The target is a Toprim domain-containing protein from Archaea.

Target sequence: MDKQERFEVAAKALAEARELNREEEMPILVEGKRDARALTALGFQGPIVLVNQGRPLSEVIAKLIESYSQKIILLMDWDRTGGRLQKEFRERLISLDRPIDESLRKTLSIVLTPESRVVEALYKMADLLKPIIDVHDRDGADEPLLP

Starting minibinder sequence: MVLDENSTAEDVNRHLAENGDVLVVKEQYARKARKILSQEEYAISEIIRREDGNVVYRVIRLDQ

Here is the predicted structure of the unmutated complex.
């Protein structure tokens, strides 16, 4: 799969998550502020929850449980540290019977690993990704696409 | 203070500064508010829907 095809796959997965994040207010859990900035640059407008705010993991989980009844999109980095964190949140949220979605992270890890292993890197890819995302999520684009 | 159709980015920034990074908007203007927040480099960290038909956004500043 060449780079253009990989970016089209990534953008399509991102468009689906962006629609859910906006329309269903499905929260996306990321490691830190720079990851949230990357998602915002891609046009994400719904809730984004940060792991790294100097609080214990149990407090982040309690906040998620208290604030949201929707499925939670887990989007830790796909490096070794991010993978351990992803597993920790998966296991704790499943033990609390909270539905999770890991499909975006799985797709990005498969198609974007040659470029990066971290969510914040999507910021530098936004010029290439966002136009494709906007085609697949027209209601989330900055302006409507008109003939 | 509640956003309406005439609210600007300057109004949003002032409201957030005065209210501890919390924005209250009427539901019909929520989409406009989210666009302004994104343009002004905020992310929404919490959404609370009130019975009066207003939506409360808690935000994180992304600039820096």

All structures and binding effects described here are predicted by computation, and none has been measured.

## Variant 1

What does R61P do in the binder's third strand?

Result: Predicted binding is about the same, and the starting design remains the current lead. Proline gives up a backbone hydrogen bond to target K33, which suggests that this bond contributes little.

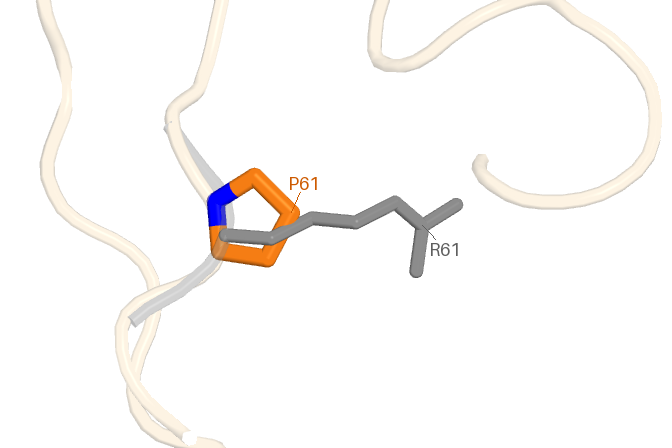
R61P, with the old side chain gray and the new one orange; target residues, blue in close-ups, are too distant to appear here. Each close-up shows one of several predicted models, with close polar atoms joined by dashes; the text follows the consensus of the predictions, so the two can differ.

## Variant 2

How does S38R+I47V, in helix 2 and strand 2, fare?

Result: It is predicted to bind about equally well and is not kept. Serine only grazes target T40, whereas arginine hydrogen-bonds to its backbone and forms a salt bridge with target D142. The smaller valine still touches target P47 but loses target E25, so a gain and a loss may cancel.

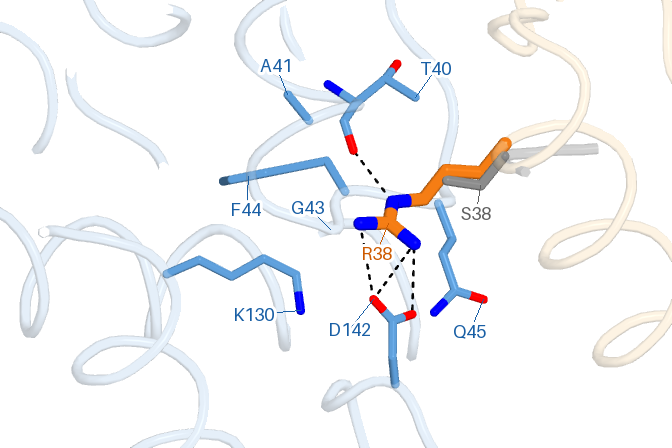
S38R beside target T40, G43, K130 and D142.

## Variant 3

Does S45V in strand 2 matter?

Result: Predicted binding is essentially unchanged, so serine stays. A backbone hydrogen bond to target Y68 disappears, perhaps offset by a new salt bridge between binder R34 and target E25.

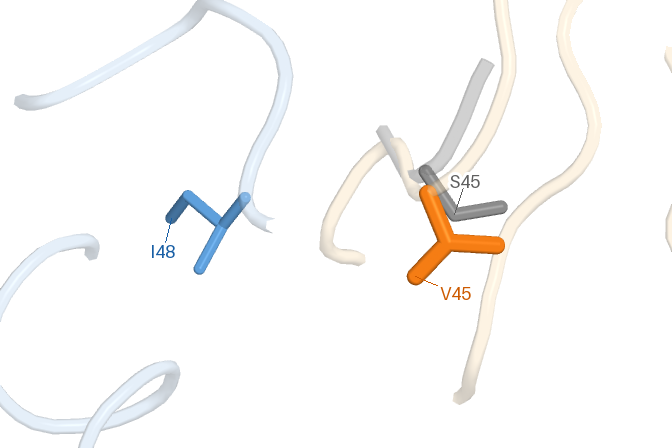
S45V next to target I48.

## Variant 4

What follows from R34K+K35R+S38R, all in helix 2?

Result: Predicted binding is stronger, and this variant becomes the current lead. Binder position 34 still rests against target Q45, and position 35 stays peripheral. The new R38 lies against target T40 and G43 and pairs with target D142. Its reach and positive charge are a plausible cause, though no replacement is isolated here.

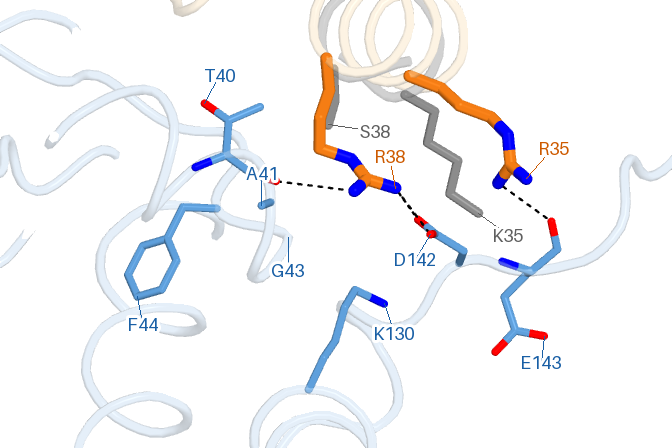
S38R and K35R near target T40, G43, D142 and E143.

## Variant 5

What about H15V+E41L, in helix 1 and a loop?

Result: The pair is predicted to bind better and is carried forward. Neither new side chain touches the target steadily, and binder E41's salt bridge to target R37 is lost. The benefit may be indirect: binder R31 now pairs with target E23, and binder K34 hydrogen-bonds to the backbone of target R22. Meanwhile, binder S45 and R49 lose their bonds to target Y68 and E25.

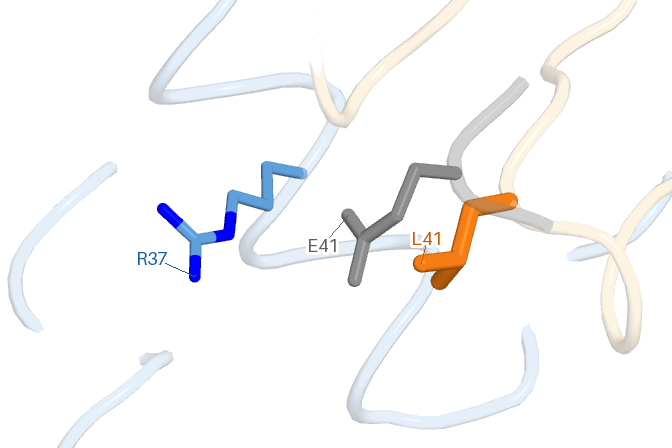
E41L with target R37.

## Variant 6

How does Q39A+I47K+R61M, spanning helix 2 and two strands, compare?

Result: Predicted binding is far weaker, and the variant is dropped. No reliable placement emerges, so its contacts cannot be read. In the current lead, I47 nestles against target E25, P47 and Y68. A charge may suit that partly nonpolar patch poorly, but the other replacements could also be responsible.

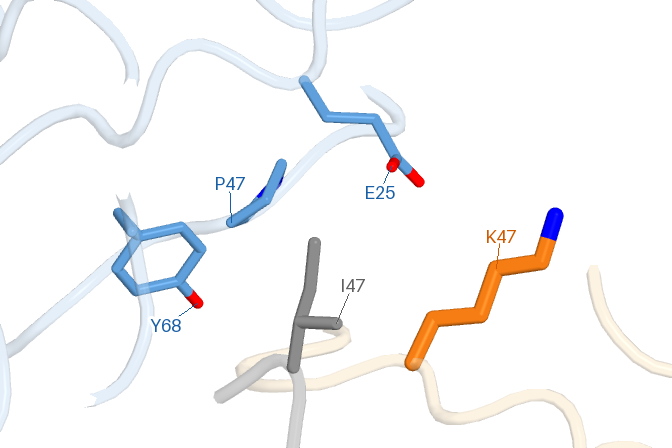
I47K among target E25, P47 and Y68.

## Variant 7

What happens with V15Q+K34R+R38A in the helices?

Result: This variant is predicted to bind worse and is set aside. Alanine cannot replace binder R38's bonds to target T40 and D142. Arginine at binder position 34 keeps the charge but loses lysine's links to target R22 and E25. Either loss could matter, while binder position 15 stays off the interface.

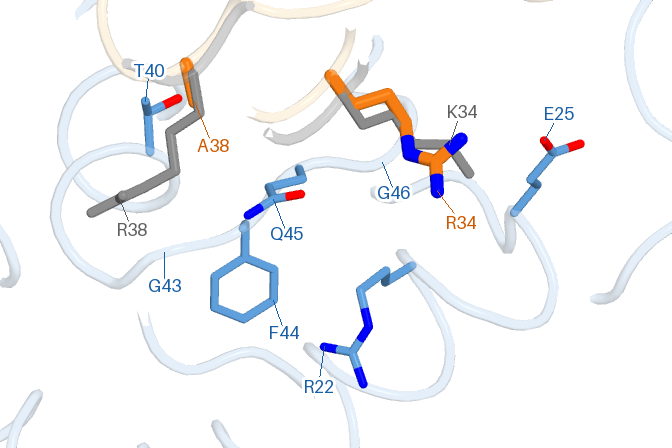
R38A and K34R with target R22, E25, T40 and Q45.

## Variant 8

Does E10A in helix 1 have an effect?

Result: Predicted binding is weaker, so glutamate stays. Neither side chain makes a lasting target contact. Binder R31 and K34 lose their bonds to target E23 and R22, but the contacts do not explain how this replacement brings that about.

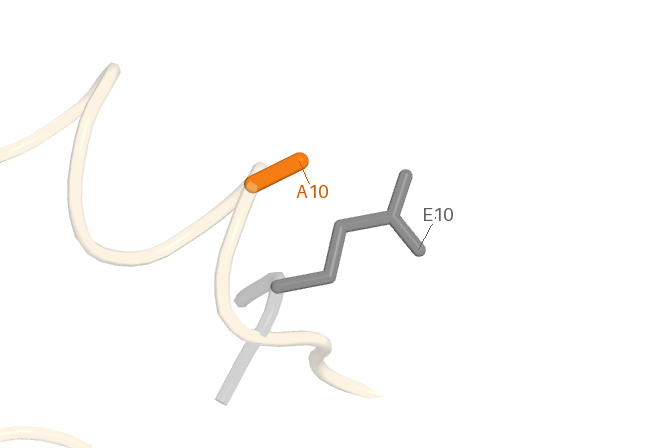
E10A, with no target residue near enough to draw.

## Variant 9

What does R50Y do in strand 2?

Result: It is predicted to bind worse than the current lead. Uncharged tyrosine cannot keep arginine's salt bridge to target E25. Binder R49 picks up that partner, apparently without making up the difference.

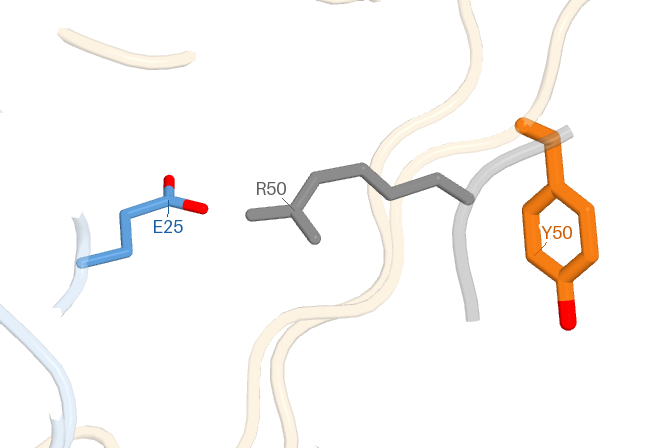
R50Y beside target E25.

## Variant 10

How does K34R+R61Q, in helix 2 and strand 3, turn out?

Result: Predicted binding is weaker, and neither replacement is kept. Glutamine preserves the backbone hydrogen bond to target K33, while binder position 34 again loses target R22 and E25. That points toward K34R without isolating it.

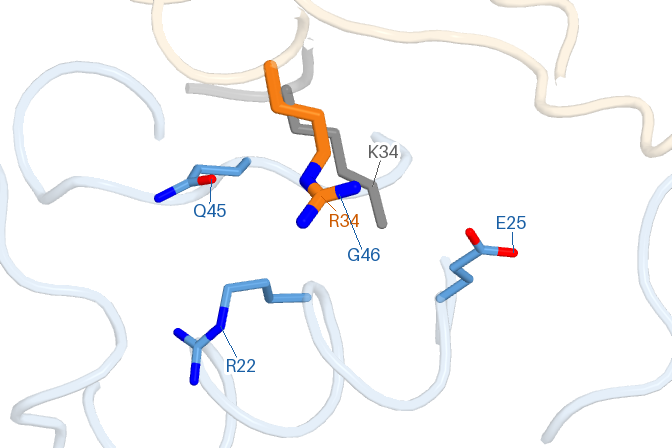
K34R near target R22, E25 and Q45.

## Variant 11

What comes of I60W in strand 3?

Result: The variant is predicted to bind far worse, so isoleucine stays. Isoleucine rests on target L50, and tryptophan adds contacts with target K33, A36 and I48. However, binder R31 and K34 lose their bonds to target E23 and R22. The bulky ring may shift the binder, gaining local contact at the expense of the wider fit.

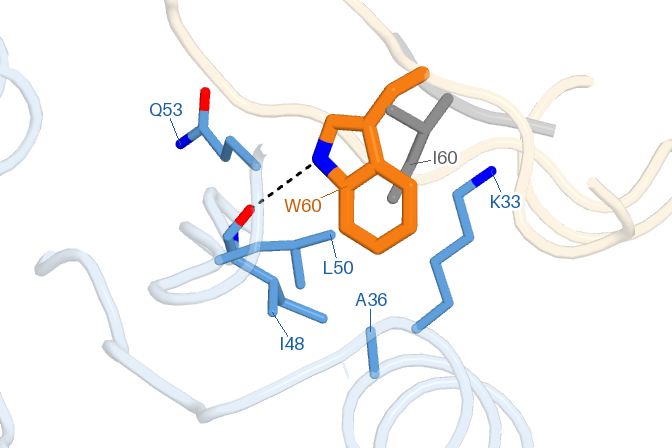
I60W among target K33, A36, I48 and L50.

## Variant 12

And R31K+E46G+R50A, across helix 2 and strand 2?

Result: Predicted binding is much weaker, and the current lead stands. The three positions lose their salt bridges to target E23, K63 and E25, respectively. Glycine may also loosen the strand, but the individual costs cannot be separated.

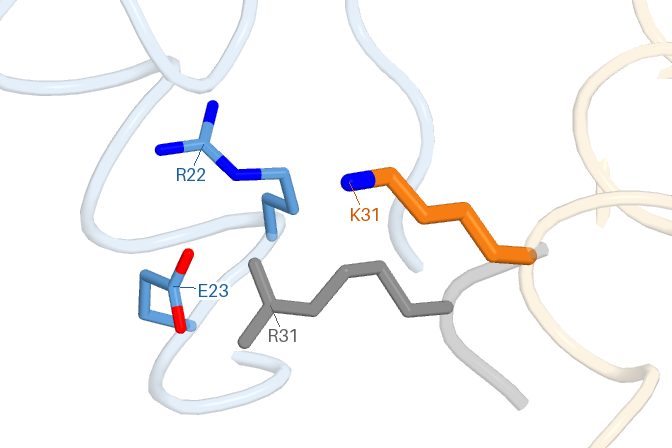
R31K with target R22 and E23.

## Variant 13

What if K34R+R35K+R38S restores the starting helix 2?

Result: The reversal is predicted to bind worse and is discarded. Binder position 34 loses target R22 and E25, and serine lacks arginine's bonds to target T40 and D142. Binder position 35 only brushes target Q45 either way, so the other two seem more influential.

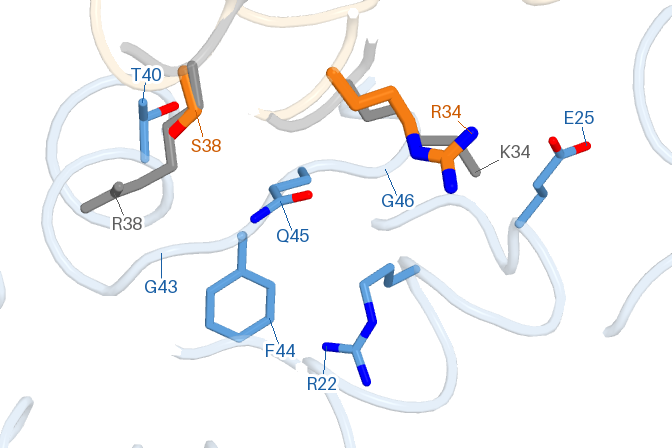
R38S and K34R near target R22, E25, T40 and Q45.

## Variant 14

How does R38K alone compare in helix 2?

Result: Predicted binding is weaker, so arginine is retained. Lysine keeps the salt bridge to target D142 and the packing against target T40, G43 and Q45, but loses the hydrogen bond to that threonine's backbone. Charge alone seems insufficient: arginine's branched tip can serve both partners at once.

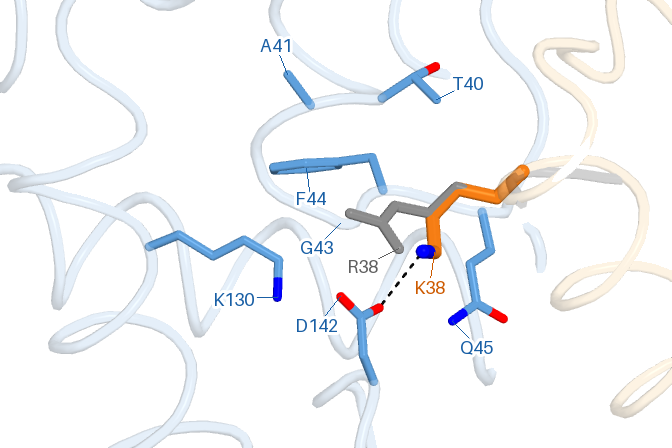
R38K beside target T40, G43, Q45 and D142.

## Variant 15

What does K34R+R38S do in the same helix?

Result: It is predicted to bind worse and is not adopted. Bonds to target R22, E25, T40 and D142 disappear as in variant 13. Keeping binder R35 evidently does not cover those losses.

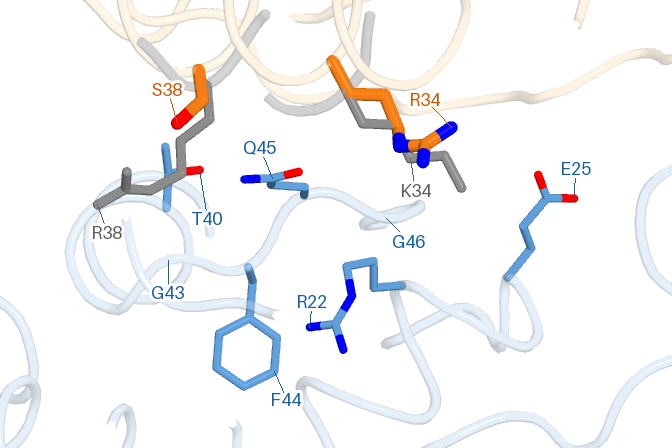
R38S and K34R with target R22, E25, T40 and G43.

## Variant 16

Where does K34Q+A43T+R50D, in helix 2 and strand 2, land?

Result: Predicted binding is far weaker, leaving the current lead in place. Binder positions 34 and 50 both lose salt bridges to target E25, and aspartate may be repelled by that acidic residue. Binder position 43 makes only glancing contact before and after.

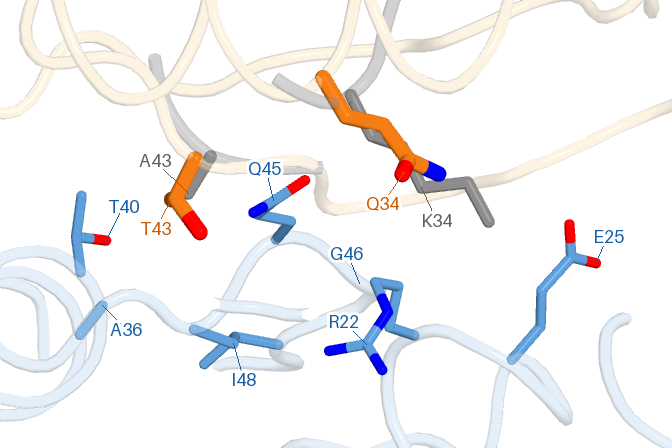
K34Q and A43T near target R22, E25, T40 and I48.

## Variant 17

What is the effect of R38E+Y42F+E46D, also in helix 2 and strand 2?

Result: This combination is predicted to bind much worse and is dropped. The binder sits differently, with positions 38 and 42 off the target and position 46 trading target K63 for target S58. Reversing the charge that faced target D142 is a likely contributor.

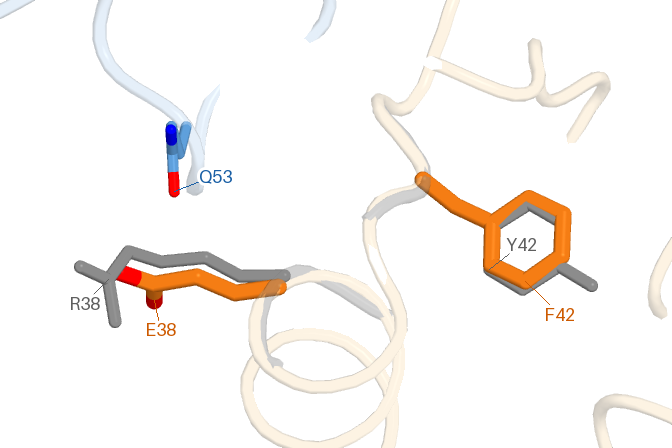
R38E and Y42F with target Q53, the old binder overlaid on the new pose.

## Variant 18

What does Q39R do in helix 2?

Result: Predicted binding is stronger, making this the current lead. Glutamine merely skims target L145, whereas arginine forms a salt bridge with target D142. Binder R35 also pairs with that aspartate, and binder R38 gains a hydrogen bond to the backbone of target E143. Extra positive charge appears to suit this acidic loop.

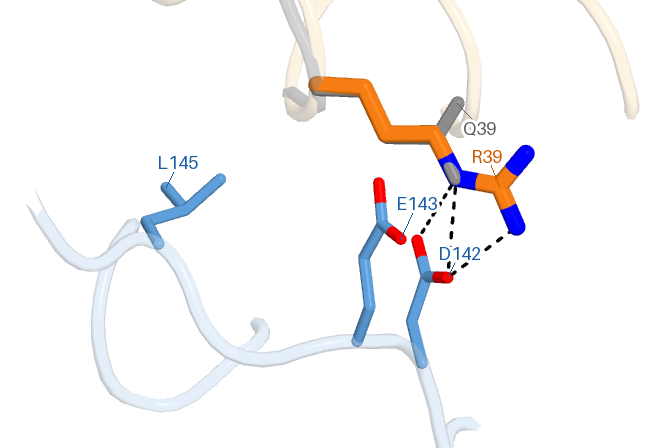
Q39R beside target D142, E143 and L145.

## Variant 19

How does R39N fare at that position?

Result: It is predicted to bind worse, so arginine stays. Short, neutral asparagine loses the salt bridge to target D142, and binder R38 and L41 come away from target L145. This supports the value of a long, positive side chain here.

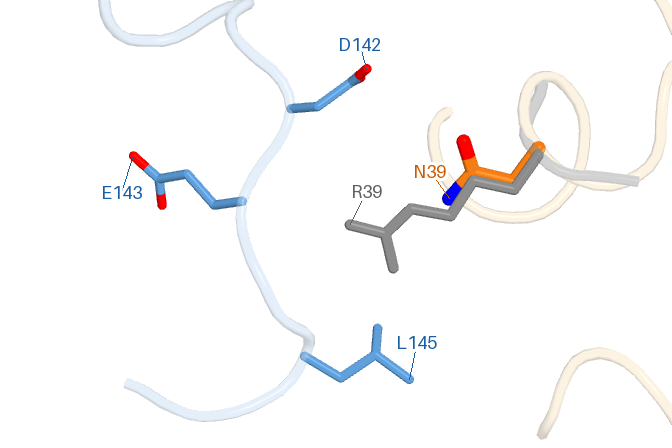
R39N beside target D142, E143 and L145.

## The overall best

Variant 18, carrying H15V+R34K+K35R+S38R+Q39R+E41L, is the best design. It is predicted to bind far better than the start, with a confidently modelled interface.

Final sequence: MVLDENSTAEDVNRVLAENGDVLVVKEQYARKAKRILRRELYAISEIIRREDGNVVYRVIRLDQ

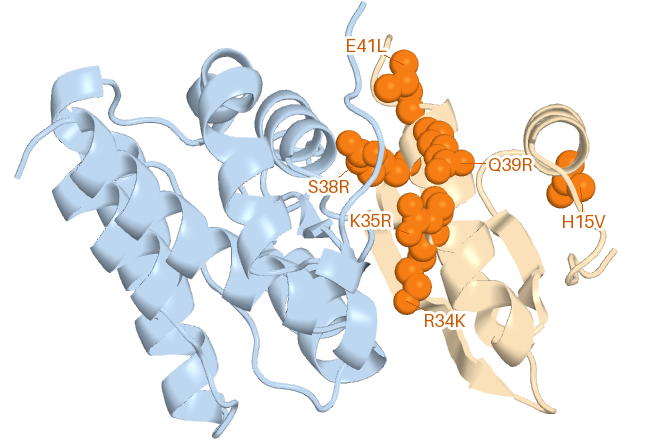
The final complex, with the target pale blue, the binder pale orange and side chains that differ from the start as orange spheres.

## What does this target want from a binder?

The predictions favor a positively charged helix 2. The clearest evidence is for arginine at binder positions 38 and 39, facing the acidic loop around target D142. Binder R50 is favored opposite target E25. Binder K34 shares that partner and binder R31 pairs with target E23, though both are replaced only in combinations.

In the modelled strands, binder I44 bonds backbone to backbone with target I48, and binder E46 pairs with target K63. Medium-sized nonpolar side chains supply packing: binder I47 against target P47 and Y68, and binder I60 against target L50.

The predictions disfavor tryptophan at binder position 60, lysine in place of binder R38, and combinations that remove several salt bridges or put acids opposite target E25 or D142. They also favor keeping binder E10 and the H15V+E41L pair, for reasons that direct contacts leave unclear.